Scientist: The target is an SRPBCC domain-containing protein from Gammaproteobacteria.

Target sequence: MIRSNSSTDFESLQVRRFVPASPDCVFRAWTDPEELKKWWGPKGVNCQSVIIDLRVGGQYRIANELPDGSVLWISGTFEIIEKPHLLIYTWIVENESPTTERVEVRFTQLESGTEVVLTHTRIATQVLNEQHQQGWNGCLDGLVASFGNGGYA

Starting nanobody, numbered sequentially along the chain: QVQLQESGGGLVQAGGSLRLSCAASGRTLGIYPMGWFRKAPGKEREFVAAIRLGSGYTYYADSVKGRFAFSRDNAKNTVYLQMNSLKPEDTAVYYCVATELLYLFEIKEDDFDYWGQGTQVTVSS

Folding the sequences together gives this model.
Amino acid sequence: MIRSNSSTDFESLQVRRFVPASPDCVFRAWTDPEELKKWWGPKGVNCQSVIIDLRVGGQYRIANELPDGSVLWISGTFEIIEKPHLLIYTWIVENESPTTERVEVRFTQLESGTEVVLTHTRIATQVLNEQHQQGWNGCLDGLVASFGNGGYA
Amino acid sequence: QVQLQESGGGLVQAGGSLRLSCAASGRTLGIYPMGWFRKAPGKEREFVAAIRLGSGYTYYADSVKGRFAFSRDNAKNTVYLQMNSLKPEDTAVYYCVATELLYLFEIKEDDFDYWGQGTQVTVSS
């Protein structure tokens, strides 16, 4: 019998992207507040504020202005920081999320860039999982564009 | 599965008030945005108001801000829309809506999985 995960009531997702930049550059895009603001947010979301205390046990907080003008704060705590290849942190939408979720981002050197593999776990429901998947797909498309198209000229 | 039952519609004179109720049954109201859309004759459905049940954050269409107030009773799985200073332009069928999404980026009909049958509100001049 293949042993399954004992936390079968949680959902997870994985998104994968190629970025034509070094792992150091892509890691900085995730961890430098001014760089993160440039690409963060799915379509229609304005990233108003980013606060990052980049250390194990340090906290981050990201303000997402939605099209209706309301602001959703995403925050959490860094669990693992292995620059430039691995970042693991917790994730909560303040005052909305039913559980504390977890994000793992791996940055793997390839011949001409970086493979980014994002794994988001401890998601309470399938619908929330799908909502997060759509958000990450939009966000990461923006990240790729910021290095691929916006870096030229 | 969630079923939504509206009540409280009716006929009222301009300047008057009505209170709409929406009772949810089946799955409990936990953390779901709930709201109201309306359909007036000759117009497309339009957003009226919504609430995030987790935080209590409320959204209002510009046309109703200051006149309509959203509230909730989670113990009864019921939300309320208090409609004050009603105008003939508020005449419509009002639909209670709900979604399993945690929050809304944009307020679109397609984001709401559950729709009530609708309740008629008629505001006479």

Colleague: All structures and binding effects here are computed rather than measured, so they may be mistaken.

Scientist: The first step edits the binder: I to R at position 31, L to K at 102 and F to Y at 105. What happens?

Colleague: It scores far below the start, which remains the baseline. In CDR3, L102 lay against target V93, E96 and L128, and F105 against P42, V45 and L66, while I31 had no stable contact. The variant cannot be placed reliably. Adding charge and polarity at largely greasy sites may be costly, but the edits are inseparable.

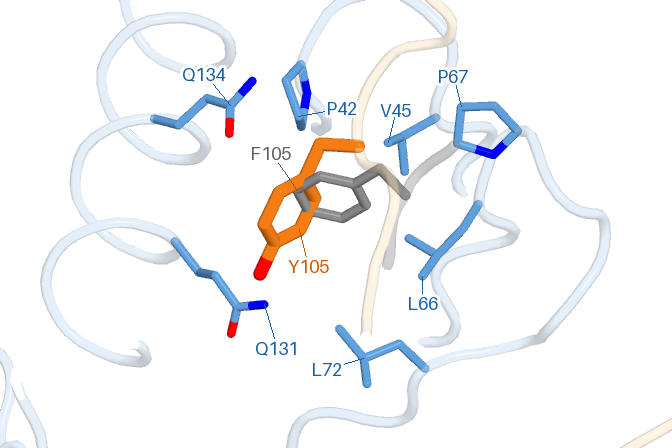
F to Y at position 105 near target P42, V45 and L66, with the old side chain gray, the new orange and target residues blue. In every panel, a dashed line is a polar contact in that particular model; the text counts only contacts that most of the models share.

Scientist: What about Y to F at position 103 with I to N at 107?

Colleague: Predicted binding is weaker, so both are dropped. Y103 touched target L72 and Q131, and I107 had no lasting contact. Losing the tyrosine hydroxyl could matter, but the new pose is uncertain and either edit could be responsible.

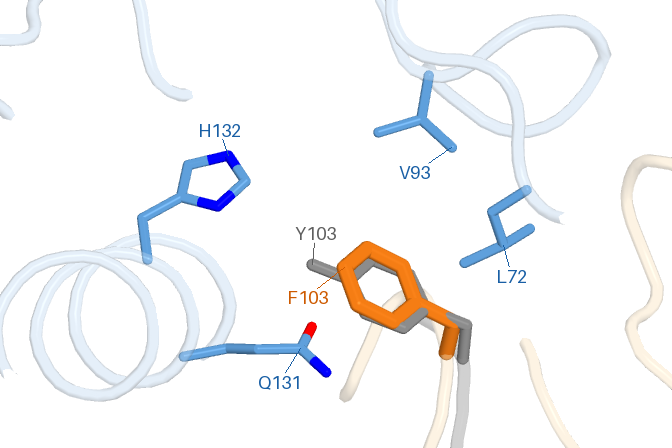
Y to F at position 103, beside target L72, V93, Q131 and H132.

Scientist: And Y to R at position 57?

Colleague: A large predicted loss, leaving the baseline unchanged. This CDR2 ring rested on target S70. Arginine yields no dependable pose, perhaps because a flexible, charged chain replaces a flat surface poorly.

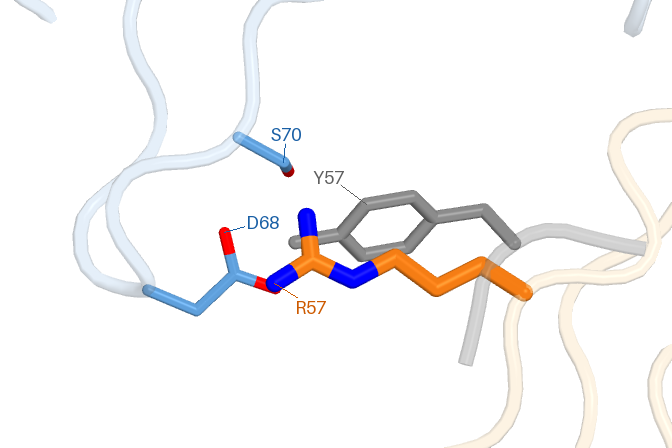
Y to R at position 57, near target D68 and S70.

Scientist: Next come G to F at position 30, P to S at 33 and Y to N at 59.

Colleague: That scores far above the baseline and replaces it. In CDR1, G30 had no stable contact, whereas F30 reaches target A124 and T125. Position 33 stays out of contact, and N59 only grazes target D68, where tyrosine lay against it.

Binder Y32 gains target S97, Y103 gains L128, and Y57 hydrogen-bonds to D68's backbone, although R52's salt bridge and S55's backbone bond to target E96 disappear. The added aromatic surface plausibly helps, but no edit is isolated.

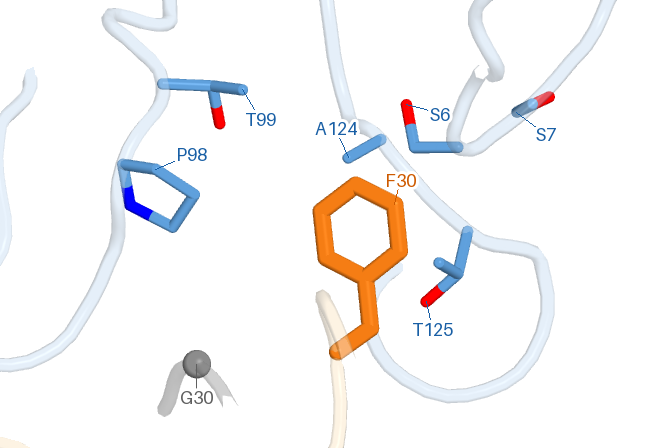
G to F at position 30 near target A124 and T125, with the old binder superimposed on the new pose.

Scientist: How does F to A at position 105 fare?

Colleague: It scores below the baseline and is discarded. The ring covered target V45, L66 and P67, while alanine reaches only P67. Binder Y103 picks up L66 but loses L128 and H132, and R52 regains its salt bridge. A methyl group seems too small for this hydrophobic patch.

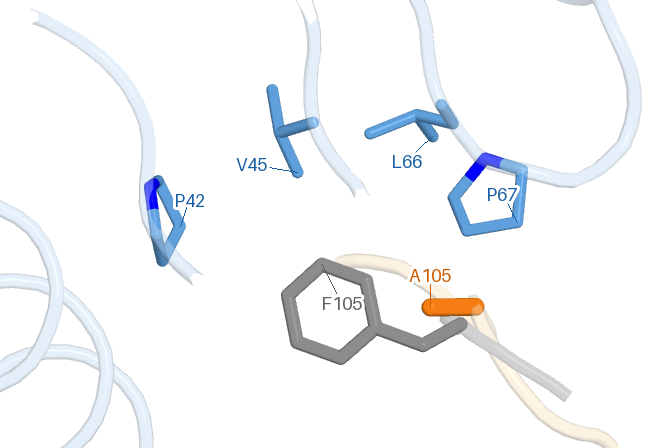
F to A at position 105, facing target P42, V45, L66 and P67.

Scientist: Suppose we combine R to L at position 52, S to K at 55 and Y to N at 57.

Colleague: Predicted binding is much weaker, so the baseline stays. R52 had a salt bridge to target D68 and a hydrogen bond to S70, while S55 bonded to E96 and Y57 to D68's backbone. No reliable pose emerges, possibly because this polar CDR2 network is disrupted all at once.

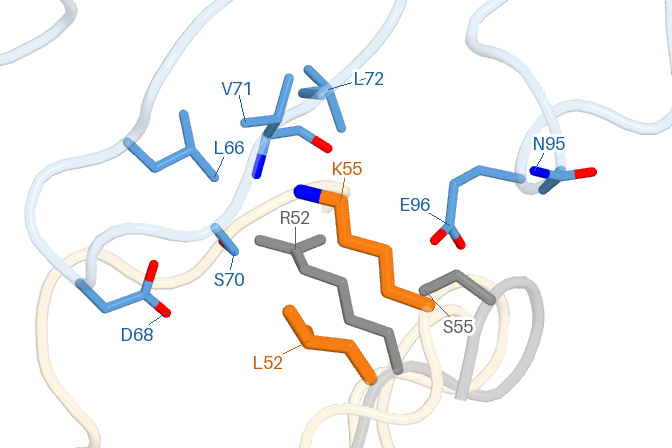
R to L at position 52 and S to K at 55, near target D68, S70, N95 and E96.

Scientist: What about L to F at position 102 and F to V at 105?

Colleague: The pair brings a large predicted loss and is dropped. L102 fitted against target V93, E96 and L128, and F105 against V45, L66 and P67. The new placement is uncertain. Both stay hydrophobic, so shape may be the problem: too bulky at 102, too short at 105, or both.

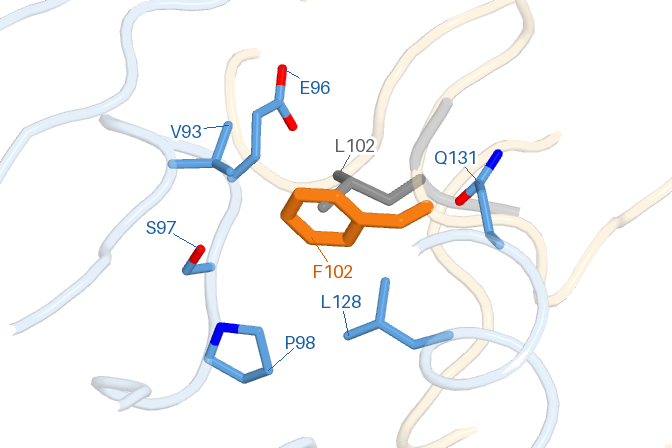
L to F at position 102, among target V93, E96, L128 and Q131.

Scientist: And R to I at position 52, N to G at 59 and L to T at 102?

Colleague: This scores far below the baseline, which stands. Isoleucine cannot make R52's salt bridge to target D68, threonine offers L128 less hydrophobic surface, and glycine removes a side chain that only brushed D68. With no trustworthy pose, the cause stays unresolved.

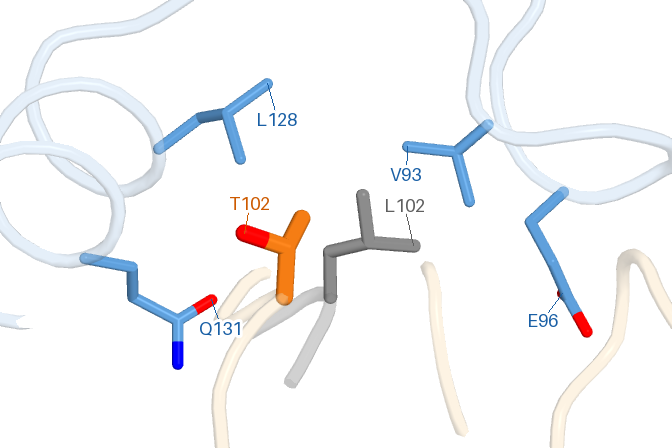
L to T at position 102 near target V93 and L128, with the variant overlaid on the earlier pose.

Scientist: What does L to T at position 53 do?

Colleague: It gives a predicted gain and becomes the baseline. Neither residue at this CDR2 position keeps steady contact with the target, so contacts don't explain it. An effect on loop shape is only a guess.

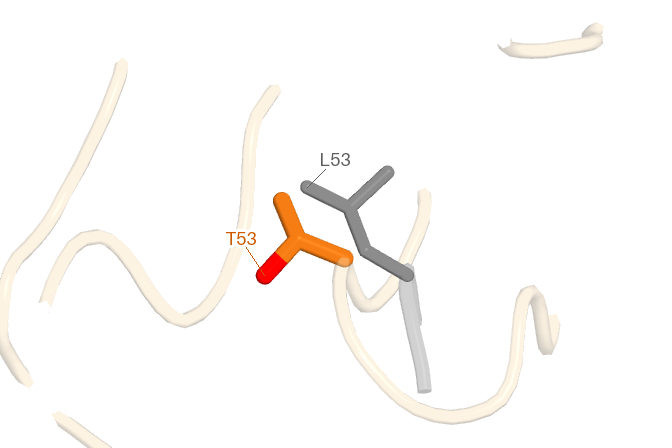
L to T at position 53, with no target residue close enough to draw.

Scientist: Now L to K at position 101 with F to W at 105?

Colleague: Predicted binding is stronger, and both carry forward. K101 lies against target V127 and Q131 as leucine did, presumably using its hydrocarbon stem. W105 keeps P42, V45 and L66 and adds L72. The larger ring may fill that patch better, though neither edit is tested alone.

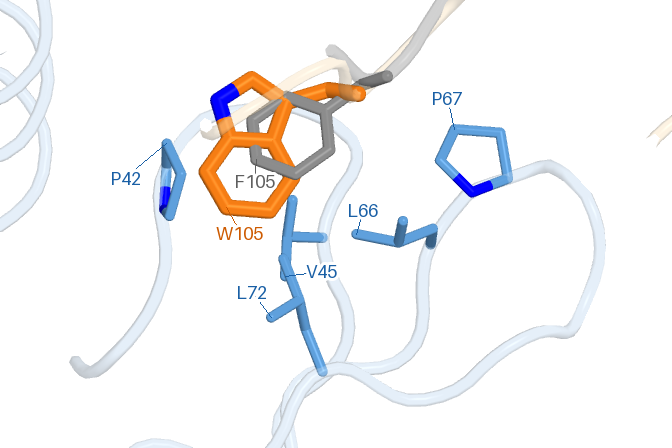
F to W at position 105, beside target P42, V45, L66 and L72.

Scientist: How about G to S at position 54?

Colleague: That scores far below the baseline and is rejected. Glycine skimmed target N95 and E96. Serine hydrogen-bonds to E96, and binder F30 gains P98, but S55 loses its backbone bond to N95, R52 its packing against E96, and Y32 its contact with S97. The new bond apparently doesn't repay those losses.

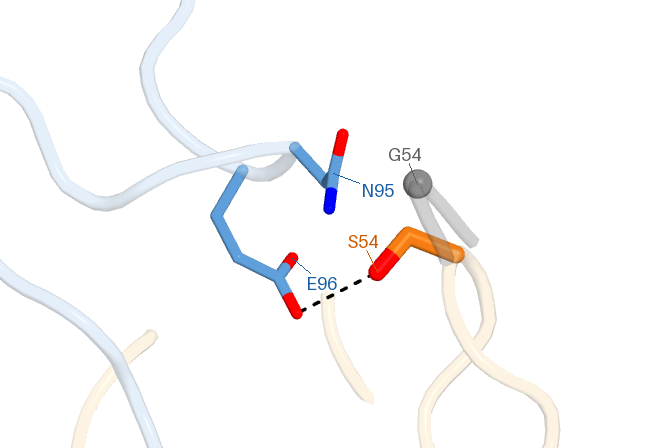
G to S at position 54, next to target N95 and E96.

Scientist: And L to R at position 29 with W to M at 105?

Colleague: Predicted binding is about the same, so the baseline stays. Position 29 has no stable contact either way. M105 keeps target V45 and adds P67, but gives up P42, L66 and L72. Binder Y57 gains G69, while R52 loses its E96 salt bridge and S55 its packing against N95. A long hydrophobic chain may suffice at 105, unless R29 compensates.

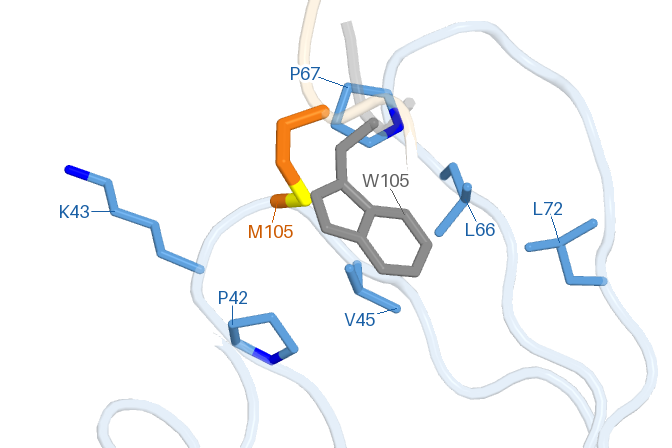
W to M at position 105, near target P42, V45, L66 and P67.

Scientist: Take G to D at position 54, N to K at 59 and L to Y at 104.

Colleague: Predicted binding is far weaker, and none is kept. G54 sat near target E96, N59 hydrogen-bonded to D68, and L104 only grazed L66. Aspartate might repel E96, but an uncertain pose and simultaneous edits leave that speculative.

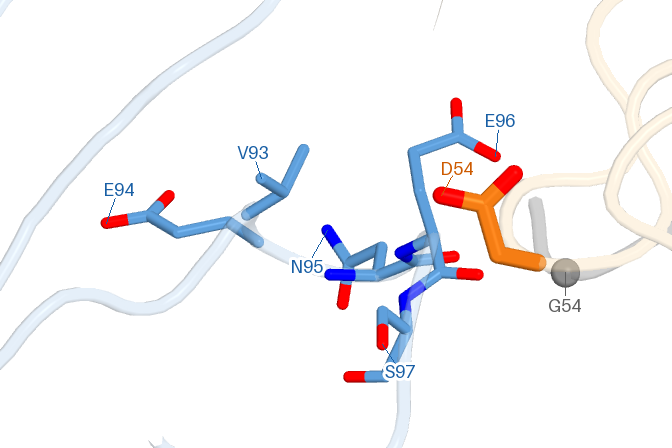
G to D at position 54 near target N95 and E96, with the variant overlaid on the earlier pose.

Scientist: What about G to R at position 54?

Colleague: It scores about level, and the baseline keeps glycine. Arginine rests against target E96 and P98. Binder F30 and Y32 gain P98 and L102 gains S97, but K101 loses V127, L102 loses L128, and S55 loses its backbone bond to E96. These seem to cancel, so size alone cannot explain serine's result.

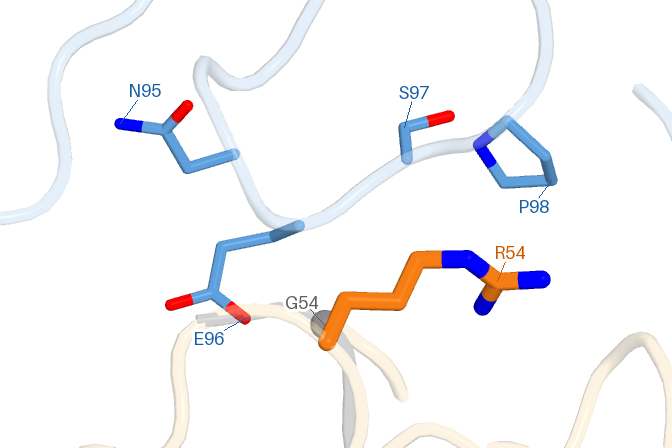
G to R at position 54, beside target N95, E96, S97 and P98.

Scientist: And L to T at position 29 with Y to S at 103?

Colleague: A large predicted loss, so both are discarded. Y103 touched target L72, V93, Q131 and H132 and hydrogen-bonded to W91, whereas serine retains only the backbone bond to Q131. Binder W105 also loses P42 and S55 its packing against N95, while Y32 gains E96. Position 29 stays out of contact, making the missing tyrosine the likelier cause.

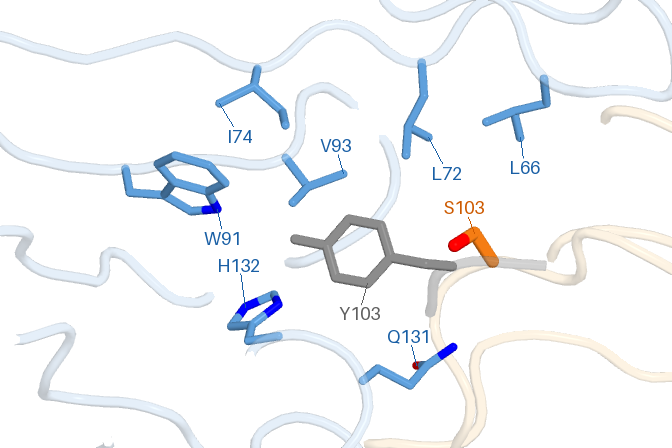
Y to S at position 103, among target L72, W91, V93, Q131 and H132.

Scientist: Which design comes out best overall?

Colleague: The one carrying F30, S33, T53, N59, K101 and W105. It scores far above the start, with a confidently modelled interface.

Final sequence: QVQLQESGGGLVQAGGSLRLSCAASGRTLFIYSMGWFRKAPGKEREFVAAIRTGSGYTNYADSVKGRFAFSRDNAKNTVYLQMNSLKPEDTAVYYCVATEKLYLWEIKEDDFDYWGQGTQVTVSS

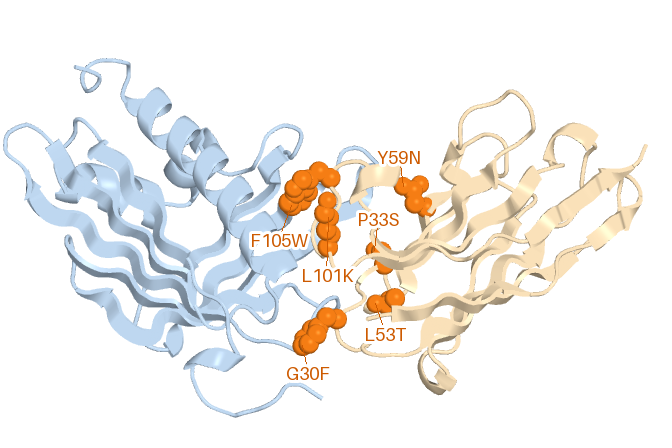
The final complex, with the target pale blue, the binder pale orange and side chains that differ from the start as orange spheres.

Scientist: So what does this target want from a binder?

Colleague: The predictions favor a hydrophobic CDR3 core: leucine at 102 against target V93 and L128, tyrosine at 103 reaching L72 and W91, and a large nonpolar side chain at 105 over V45. The backbone at 102 and 103 bonds to target Q131, and 101 accepts lysine.

They also favor a largely polar CDR2, with R52 and S55 engaging target E96, Y57 against S70, N59 bonding to D68, and threonine at 53. In CDR1, an aromatic at 30 appears useful against target A124 and T125.

They argue against alanine at 105, arginine at 57 and serine at 54. Shrinking 103 or replacing L102 or R52 also looks risky, though that evidence comes only from combined edits.